# Tuning a minibinder against a Mut7-C RNase domain protein

The target is a Mut7-C RNase domain-containing protein from Desulfobacterales.

Target sequence: MGKSATIRFAADKNVGKLAKWLRLLGFDTLYESDAPKAGTTGFWEKDRIFLTRTKKRFLGHTGLQHHIFISSDRVADQLVEVIQTLGFVSADLRLFSRCIRCNQPIKTVGKEEVVASVPEYVWEIHDVFKSCGSCGRVYWPGSHIERSYKMITRLFS

Starting minibinder: QEELEKEFAKMSEDEIIFFFIMYLLMRREGKKEQYERFQTFLLRMAAVNPKALEIFLKLLGSVSQGSSGSEYNDEAFQELYEAFEALAKELQ

Modelled complex:
Amino acid sequence: MGKSATIRFAADKNVGKLAKWLRLLGFDTLYESDAPKAGTTGFWEKDRIFLTRTKKRFLGHTGLQHHIFISSDRVADQLVEVIQTLGFVSADLRLFSRCIRCNQPIKTVGKEEVVASVPEYVWEIHDVFKSCGSCGRVYWPGSHIERSYKMITRLFS
Amino acid sequence: QEELEKEFAKMSEDEIIFFFIMYLLMRREGKKEQYERFQTFLLRMAAVNPKALEIFLKLLGSVSQGSSGSEYNDEAFQELYEAFEALAKELQ
């Protein structure tokens, strides 16, 4: 069981790309601008780590037990800052387990359920699909960063 | 091997960042043979993809300066940084 199952984030509105990357890595990450109506969604739960680029909010009293100040405006550097601060490793990740748009777990769906939702050539060559039950986004091998992950795993198998 | 270089040459910024993040995470796991192999692939990518070279140099610099931890200050890491700098000078 990796740290992505135990580490959860609350991302300030100024780190939206970082929030999507953390979701891609498998971390439960609530993004402040996504759910203003869902004040009961747990954004302010004490064990979430607050990520912000705003010094006032970093130093302020949010009710969250841990704050991380994000100093860079480039998402790649922001990811490095989080990794260095928290010390997680590749075994902590749950890649391709969460919708980057909605933060909900994604689930395997039948091929016929997505025939209208993906390009025809994608549907024809892939047998496994996942989708987000909340927003309907479909994921498949080779979408987004999955190609690069497969290349990495082949290089070390 | 020619096919691998063609794939490296067309990698997007997001894919380049992902490769670097996976490299950092693998170093924390401490298996020398594994991350040395990965360093070779980072260098090969940077040799055929100028965007990757730019991104890797910036990220290596950030990790070296922003890190107070010992895990990113070993000789292998410095050699990689120097190799990227040499490649960048060659391309100018």
């Amino acid at each position: 069981m990796g740290k992505s199952a135990t580490i959860r984030f609350a991302a300030d509105k100024n780190v939206g790309k970082l929030a999507k990357w953390l979701r891609l890595l498998g971390f439960d990450t609530l993004y402040e601008s996504d759910a203003p109506k869902a004040g009961t969604t747990g954004f302010w739960e004490k064990d979430r780590i607050f990520l912000t680029r705003t010094k006032k909010r970093f130093l302020g009293h949010t009710g969250l037990q841990h704050h991380i100040f994000i100093s860079s405006d480039r998402v790649a550097d922001q990811l490095v800052e989080v990794i260095q601060t928290l010390g997680f490793v590749s075994a902590d990740l749950r890649l391709f387990s969460r919708c980057i748009r909605c933060n909900q777990p994604i689930k395997t769906v039948g091929k016929e359920e997505v025939v209208a939702s993906v390009p025809e050539y994608v549907w024809e060559i892939h047998d496994v699909f996942k989708s987000c039950g909340s927003c309907g986004r479909v994921y498949w091998p080779g979408s987004h960063i999955e190609r690069s992950y497969k290349m990495i795993t082949r290089l070390f198998s | 091997q020619e096919e691998l270089e063609k794939e490296f040459a067309k990698m997007s910024e997001d894919e380049i960042i992902f490769f670097f993040i996976m490299y950092l995470l693998m170093r924390r796991e401490g298996k020398k043979e594994q991350y040395e192999r990965f360093q070779t692939f980072l260098l090969r990518m940077a040799a055929v993809n100028p965007k990757a070279l730019e991104i890797f140099l910036k990220l290596l610099g950030s990790v070296s300066q922003g890190s107070s931890g010992s895990e990113y200050n070993d000789e292998a890491f410095q050699e990689l940084y120097e190799a990227f700098e040499a490649l960048a000078k060659e391309l100018q």

All structures and binding outcomes here were computed by a predictive model, and none was measured experimentally.

## Step 1: K58R/L59I

In binder helix 4, Lys58 sat near the target's like-charged Arg74, and Leu59 packed against target Ala76 and Asp77. Predicted binding stayed put with K58R/L59I, so the starting design remained the reference, the best design so far. Arg58 leaned on Arg74 but kept the positive charge, while Ile59 held only Ala76. Binder Ser62 also lost its hydrogen bond to Asp77.

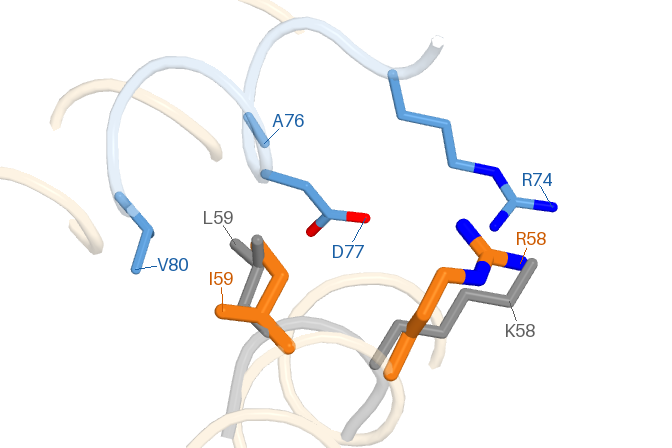
K58R/L59I near target Arg74, Ala76, Asp77 and Val80, with old side chains gray, new ones orange and target residues blue. Dashes in these pictures mark polar contacts in a single prediction; the discussion ignores those that don't recur across predictions.

## Step 2: L4Y/L59M

Leu4, in binder helix 1, grazed target Met151, while Leu59 lay against Ala76 and Asp77. The predicted change with L4Y/L59M was an increase in binding, making this the reference. Tyr4 packed against Met151, and Met59 kept only Ala76. The aromatic ring's longer reach may have helped, though the mutations were not tested separately.

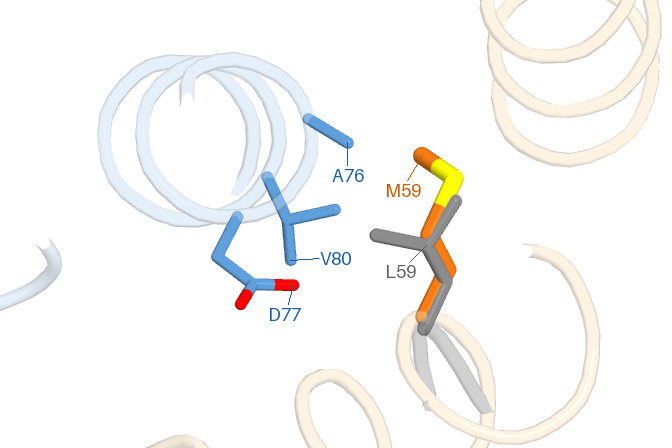
L59M beside target Ala76, Asp77 and Val80.

## Step 3: L25A/E29K

In binder helix 2, Leu25 nestled among target Ile83, Phe88, Val89, Ser90 and Leu93. Binder Glu29 hydrogen-bonded to Ser90 and the backbone of Ser90 and Ala91. The L25A/E29K binder was a weaker predicted hit than the reference. Ala25 gained a backbone hydrogen bond with Ser90 but lost Ile83, Phe88 and Leu93, and Lys29 kept only a contact with Val89. Both the underfilled pocket and the lost glutamate bonds could have contributed.

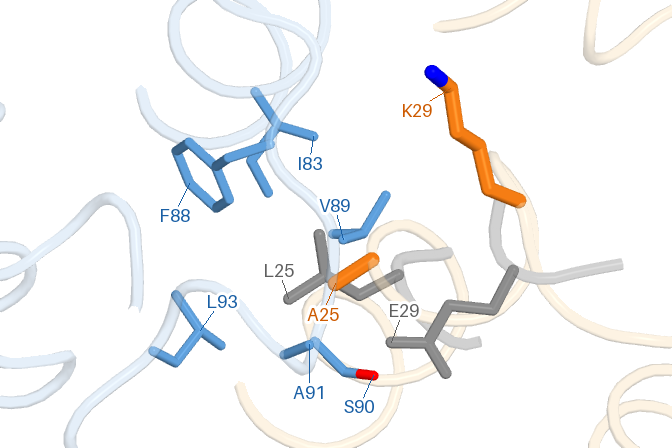
L25A/E29K among target Ile83, Phe88, Val89, Ser90, Ala91 and Leu93.

## Step 4: L25R/Q34H

Binder Leu25 occupied that largely hydrophobic pocket, and Gln34, in helix 3, rested on target Phe156. Once L25R/Q34H was introduced, the design became a far weaker predicted binder. It could not be placed reliably, so its contacts are unknown. Burying arginine's charge among nonpolar groups was a plausible cost.

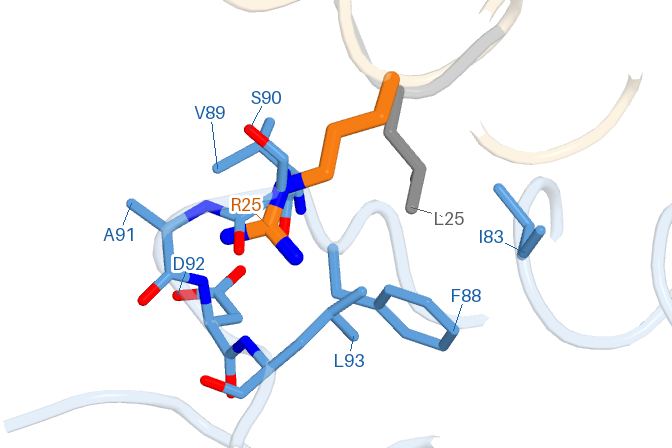
L25R laid onto the reference pose, near target Ile83, Phe88, Val89, Ser90 and Leu93.

## Step 5: S62L/Y72W

Binder Ser62 hydrogen-bonded to target Asp77, and loop residue Tyr72 brushed target Gln84. Predicted binding went down sharply with S62L/Y72W. Leu62 pressed against Asp77 and Val80, while Trp72 found no lasting contact. Losing the hydrogen bond had been tolerated in step 1, so covering the carboxylate with a nonpolar side chain may have mattered more.

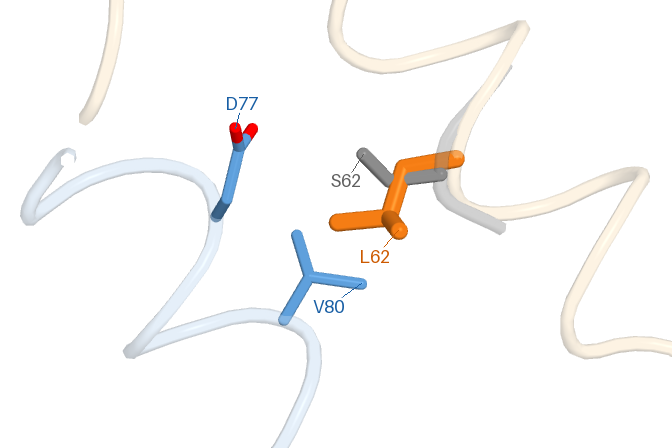
S62L beside target Asp77 and Val80.

## Step 6: E15S/L25Y

Glu15, in binder helix 2, touched target His144, formed a salt bridge with Arg147 and hydrogen-bonded to Ser148. Binder Leu25 filled the pocket by target Phe88. The computed change for E15S/L25Y was a large decrease in binding, and no trustworthy pose emerged. Serine may have been too short to replace glutamate, and tyrosine too bulky for the pocket.

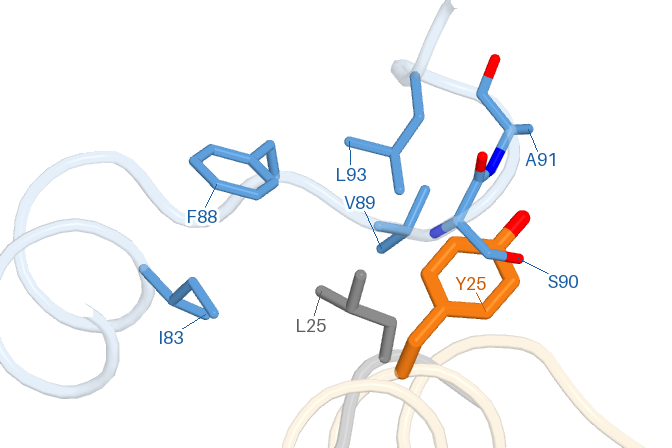
L25Y laid onto the reference pose, near target Ile83, Phe88, Val89, Ser90 and Leu93.

## Step 7: F8Y/E15I

Phe8, in binder helix 1, lay on target Met151, while Glu15 engaged His144, Arg147 and Ser148. The F8Y/E15I binder was a much weaker predicted hit than the reference. Its placement was again uncertain. Isoleucine cannot make glutamate's polar bonds, but tyrosine's added hydroxyl could also have interfered.

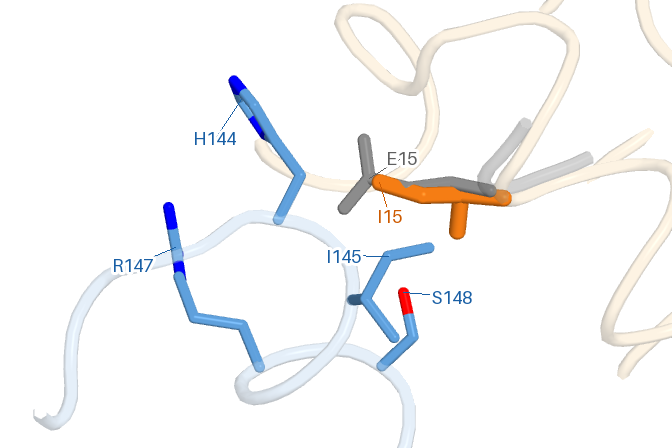
E15I near target His144, Ile145, Arg147 and Ser148.

## Step 8: M11T/I17M

Binder loop residue Met11 touched target Met151, and Ile17, in helix 2, packed against target Trp21 and Ala76. With M11T/I17M in place, the design became a weaker predicted binder. Met17 kept those partners and added Val75, but Thr11 left Met151 and only skimmed Arg147. Reduced hydrophobic cover on Met151 was a possible cause, although binder Phe41 picked up a contact there.

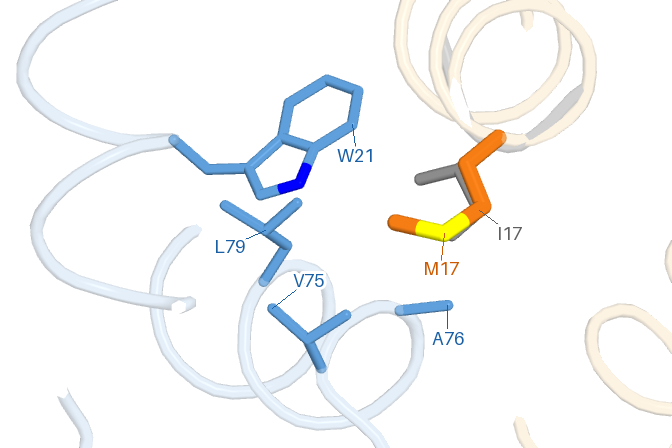
I17M among target Trp21, Val75, Ala76 and Leu79.

## Step 9: F8Y/L25Y

Binder Phe8 rested on target Met151, and Leu25 sat between target Ile83, Phe88 and Leu93. Predicted binding fell steeply with F8Y/L25Y. The binder shifted: Tyr8 still met Met151, but Tyr25 lay against target Leu95 and Phe96, and binder Tyr4 and Asp14 lost their contacts with Met151 and Trp21, respectively. New salt bridges elsewhere did not compensate. The displacement suggested that tyrosine did not fit the original pocket.

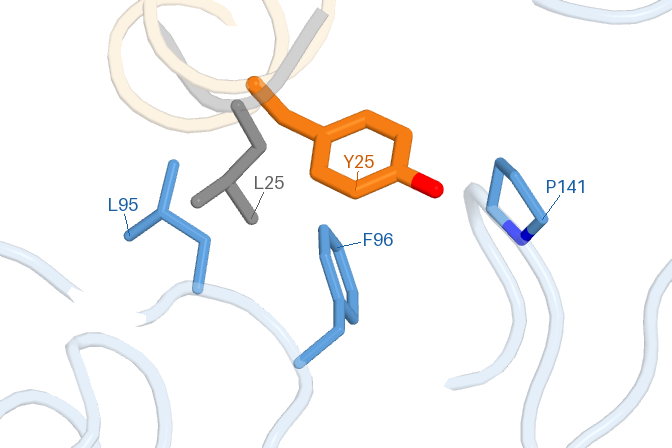
L25Y near target Leu95, Phe96 and Pro141, with the reference binder laid onto the variant's pose.

## Step 10: E29Q/S68L

Binder Glu29 hydrogen-bonded to target Ser90 and Ala91, while loop residue Ser68 hardly reached Gln84. The model gave essentially no change in binding for E29Q/S68L, and the reference was kept. Gln29 preserved the hydrogen bonds, suggesting that they needed no negative charge. Leu68 settled against Gln84 without evident benefit.

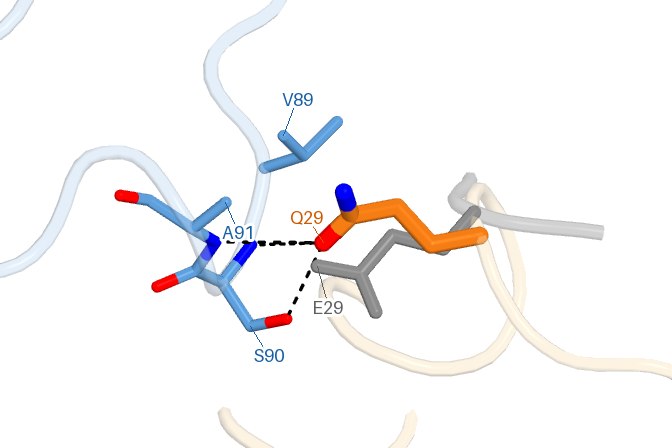
E29Q beside target Val89, Ser90 and Ala91.

## Step 11: K58S/S62T

Binder Lys58 faced the positive charge of target Arg74, and Ser62 hydrogen-bonded to Asp77. The K58S/S62T binder was a stronger predicted hit and became the reference. Both new residues hydrogen-bonded to Asp77, and Thr62 also packed against it and Val80. Unlike arginine in step 1, Ser58 removed the likely repulsion, while threonine added a methyl group without sacrificing the hydroxyl. Either or both may have helped.

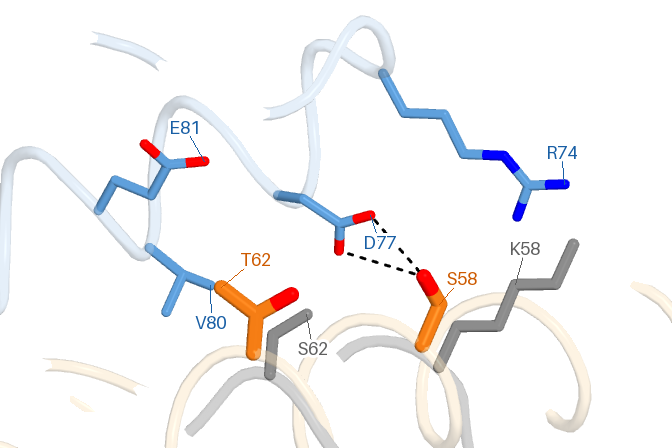
K58S/S62T near target Arg74, Asp77, Val80 and Glu81.

## Step 12: S12K/Q34F

Binder loop residue Ser12 lightly touched target His144, and Gln34 lay against Phe156. Once S12K/Q34F was introduced, the design was predicted to bind neither more tightly nor more weakly, and it was set aside. Lys12 had no stable partner, and Phe34 still packed on Phe156, apparently gaining little from being aromatic.

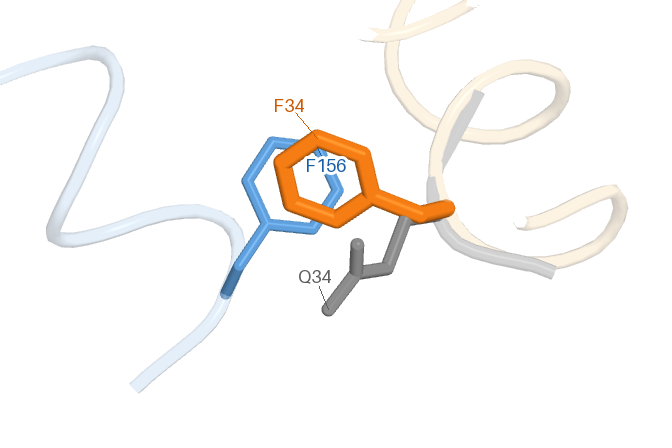
Q34F beside target Phe156.

## Step 13: M26R/R37T

Met26, in binder helix 2, contacted target Phe156, and Arg37, in helix 3, hydrogen-bonded to the backbone of Leu155. Predicted binding held level with M26R/R37T, leaving the reference unchanged. Arg26 only brushed Ser90, Ile152 and Phe156, while Thr37 traded the hydrogen bond for packing against Phe156. That new contact may have offset the losses.

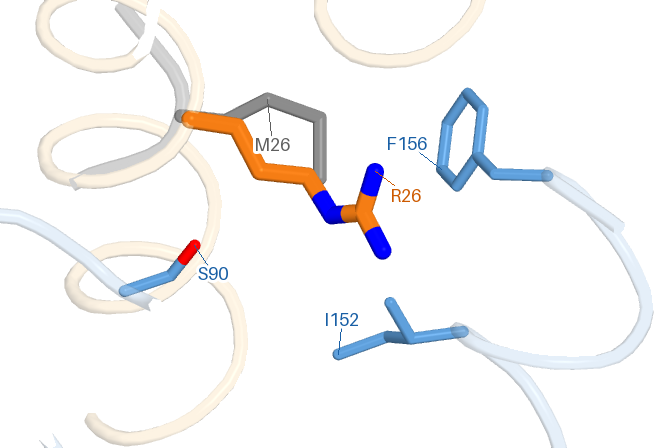
M26R near target Ser90, Ile152 and Phe156.

## Step 14: F19H/R37V

Phe19, in binder helix 2, covered target Ser148, Met151 and Ile152, while Arg37 bonded to the Leu155 backbone. The computed change in binding for F19H/R37V was negligible, so the reference stood. His19 kept Ser148 and Ile152 but lost Met151, and Val37 scarcely reached Leu155. As in step 13, the arginine's hydrogen bond seemed dispensable.

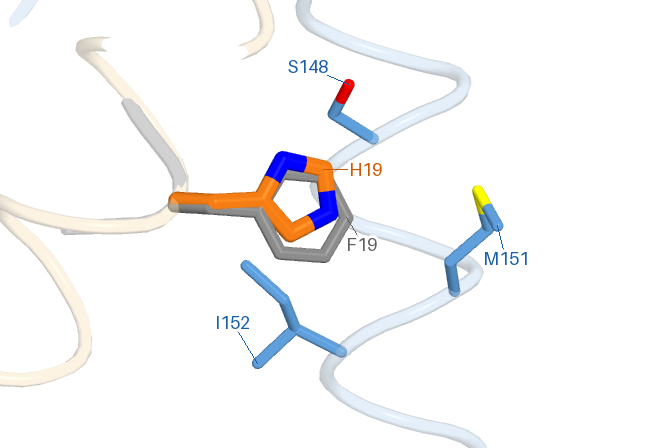
F19H beside target Ser148, Met151 and Ile152.

## Step 15: I17Y/F41R

Binder Ile17 packed against target Trp21 and Ala76, and Phe41, in helix 3, against Leu155. The I17Y/F41R binder was a far weaker predicted hit than the reference. Tyr17 added Val75 and Arg41 still touched Leu155, but binder Glu15 and Phe19 lost Ser148, and Tyr4 moved from Met151 to Leu155. Extra bulk at 17 or a charge against leucine may have disturbed the fit.

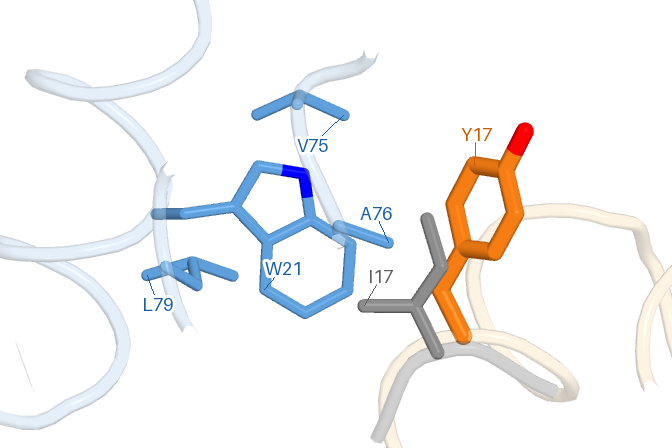
I17Y among target Trp21, Val75, Ala76 and Leu79.

## Step 16: L25I/G66V

Binder Leu25 filled the pocket by target Phe88, and Gly66, in helix 4, made only glancing contact with Gln84. With L25I/G66V, the design became a tighter predicted binder and the new reference. Ile25 gave up Ser90 but kept Ile83, Phe88, Val89 and Leu93, while Val66 packed against Glu81 and Gln84. Binder Met22 gained target Leu93, and Glu15 lost its salt bridge. Isoleucine preserved leucine's size and character, and valine added surface, so better packing was a plausible explanation.

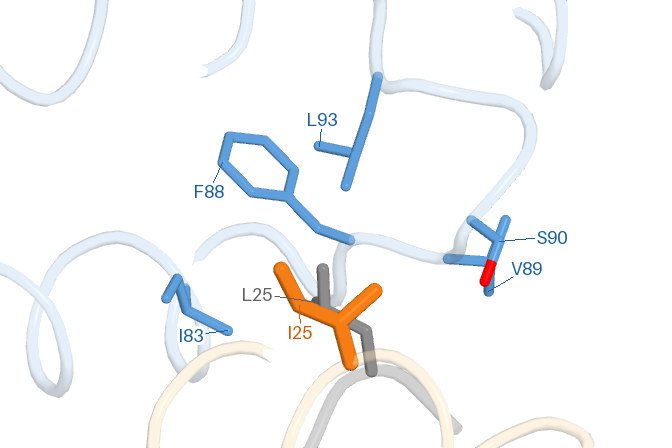
L25I among target Ile83, Phe88, Val89, Ser90 and Leu93.

## Step 17: F38M/S67N

Phe38, in binder helix 3, lay across target Ile152, Leu155 and Phe156, while loop residue Ser67 grazed Gln84. Predicted binding stayed put with F38M/S67N, which was not carried forward. Met38 kept only Ile152, and Asn67 remained marginal. The contacts did not explain why the lost packing cost so little.

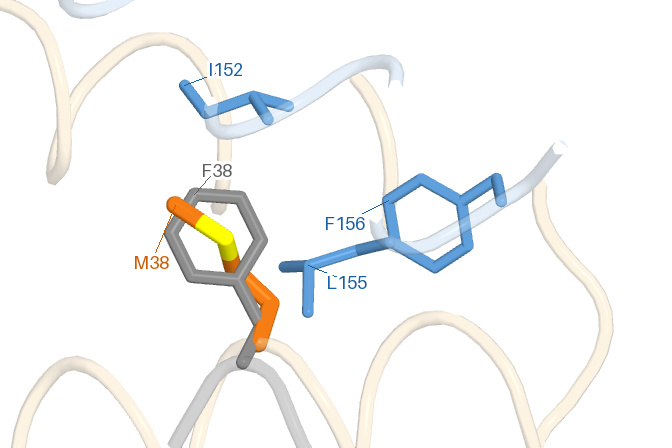
F38M beside target Ile152, Leu155 and Phe156.

## What the target wants from a binder

The best design came from step 16 and carried L4Y/L25I/K58S/L59M/S62T/G66V. It was predicted to bind far better than the start, with a confidently modelled interface.

Final minibinder: QEEYEKEFAKMSEDEIIFFFIMYLIMRREGKKEQYERFQTFLLRMAAVNPKALEIFLSMLGTVSQVSSGSEYNDEAFQELYEAFEALAKELQ

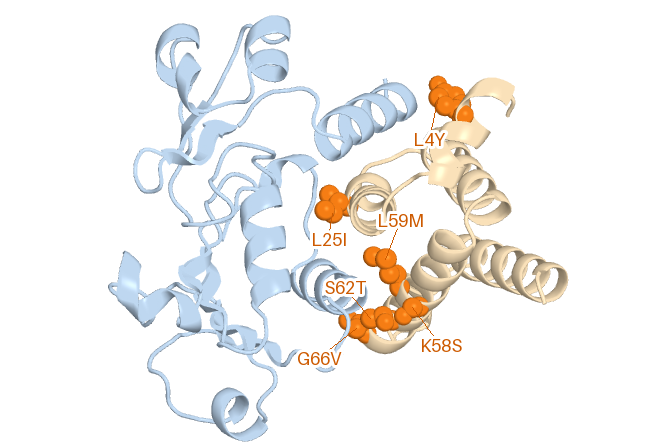
The final complex, with the target pale blue, the binder pale orange and side chains that differ from the start as orange spheres.

The predictions favor a hydrophobic core on binder helix 2. Phe18, Ile21 and Met22, which were never varied, covered a surface including target Trp21, Leu79, Leu95 and Ile152. Position 25 suited a medium aliphatic side chain, leucine or isoleucine, against target Ile83, Phe88, Val89 and Leu93.

Around this core, the predictions favor glutamate at binder position 15 for target Ser148, and glutamate or glutamine at 29 for Ser90. On helix 4, they favor small hydroxyl residues at 58 and 62 facing target Asp77, with Met59 by Ala76 and Val66 by Gln84. Tyr4 added cover on target Met151, while binder positions 19, 26, 34, 37 and 38 tolerated some change.

The predictions argue against alanine, arginine or tyrosine at binder position 25, and against replacing Glu15 or enlarging Ile17. Tyrosine at 8, threonine at 11, lysine at 29, arginine at 41 and leucine at 62 also appeared only in weaker predicted binders. Because mutations always came in pairs, each single-position preference remains an inference.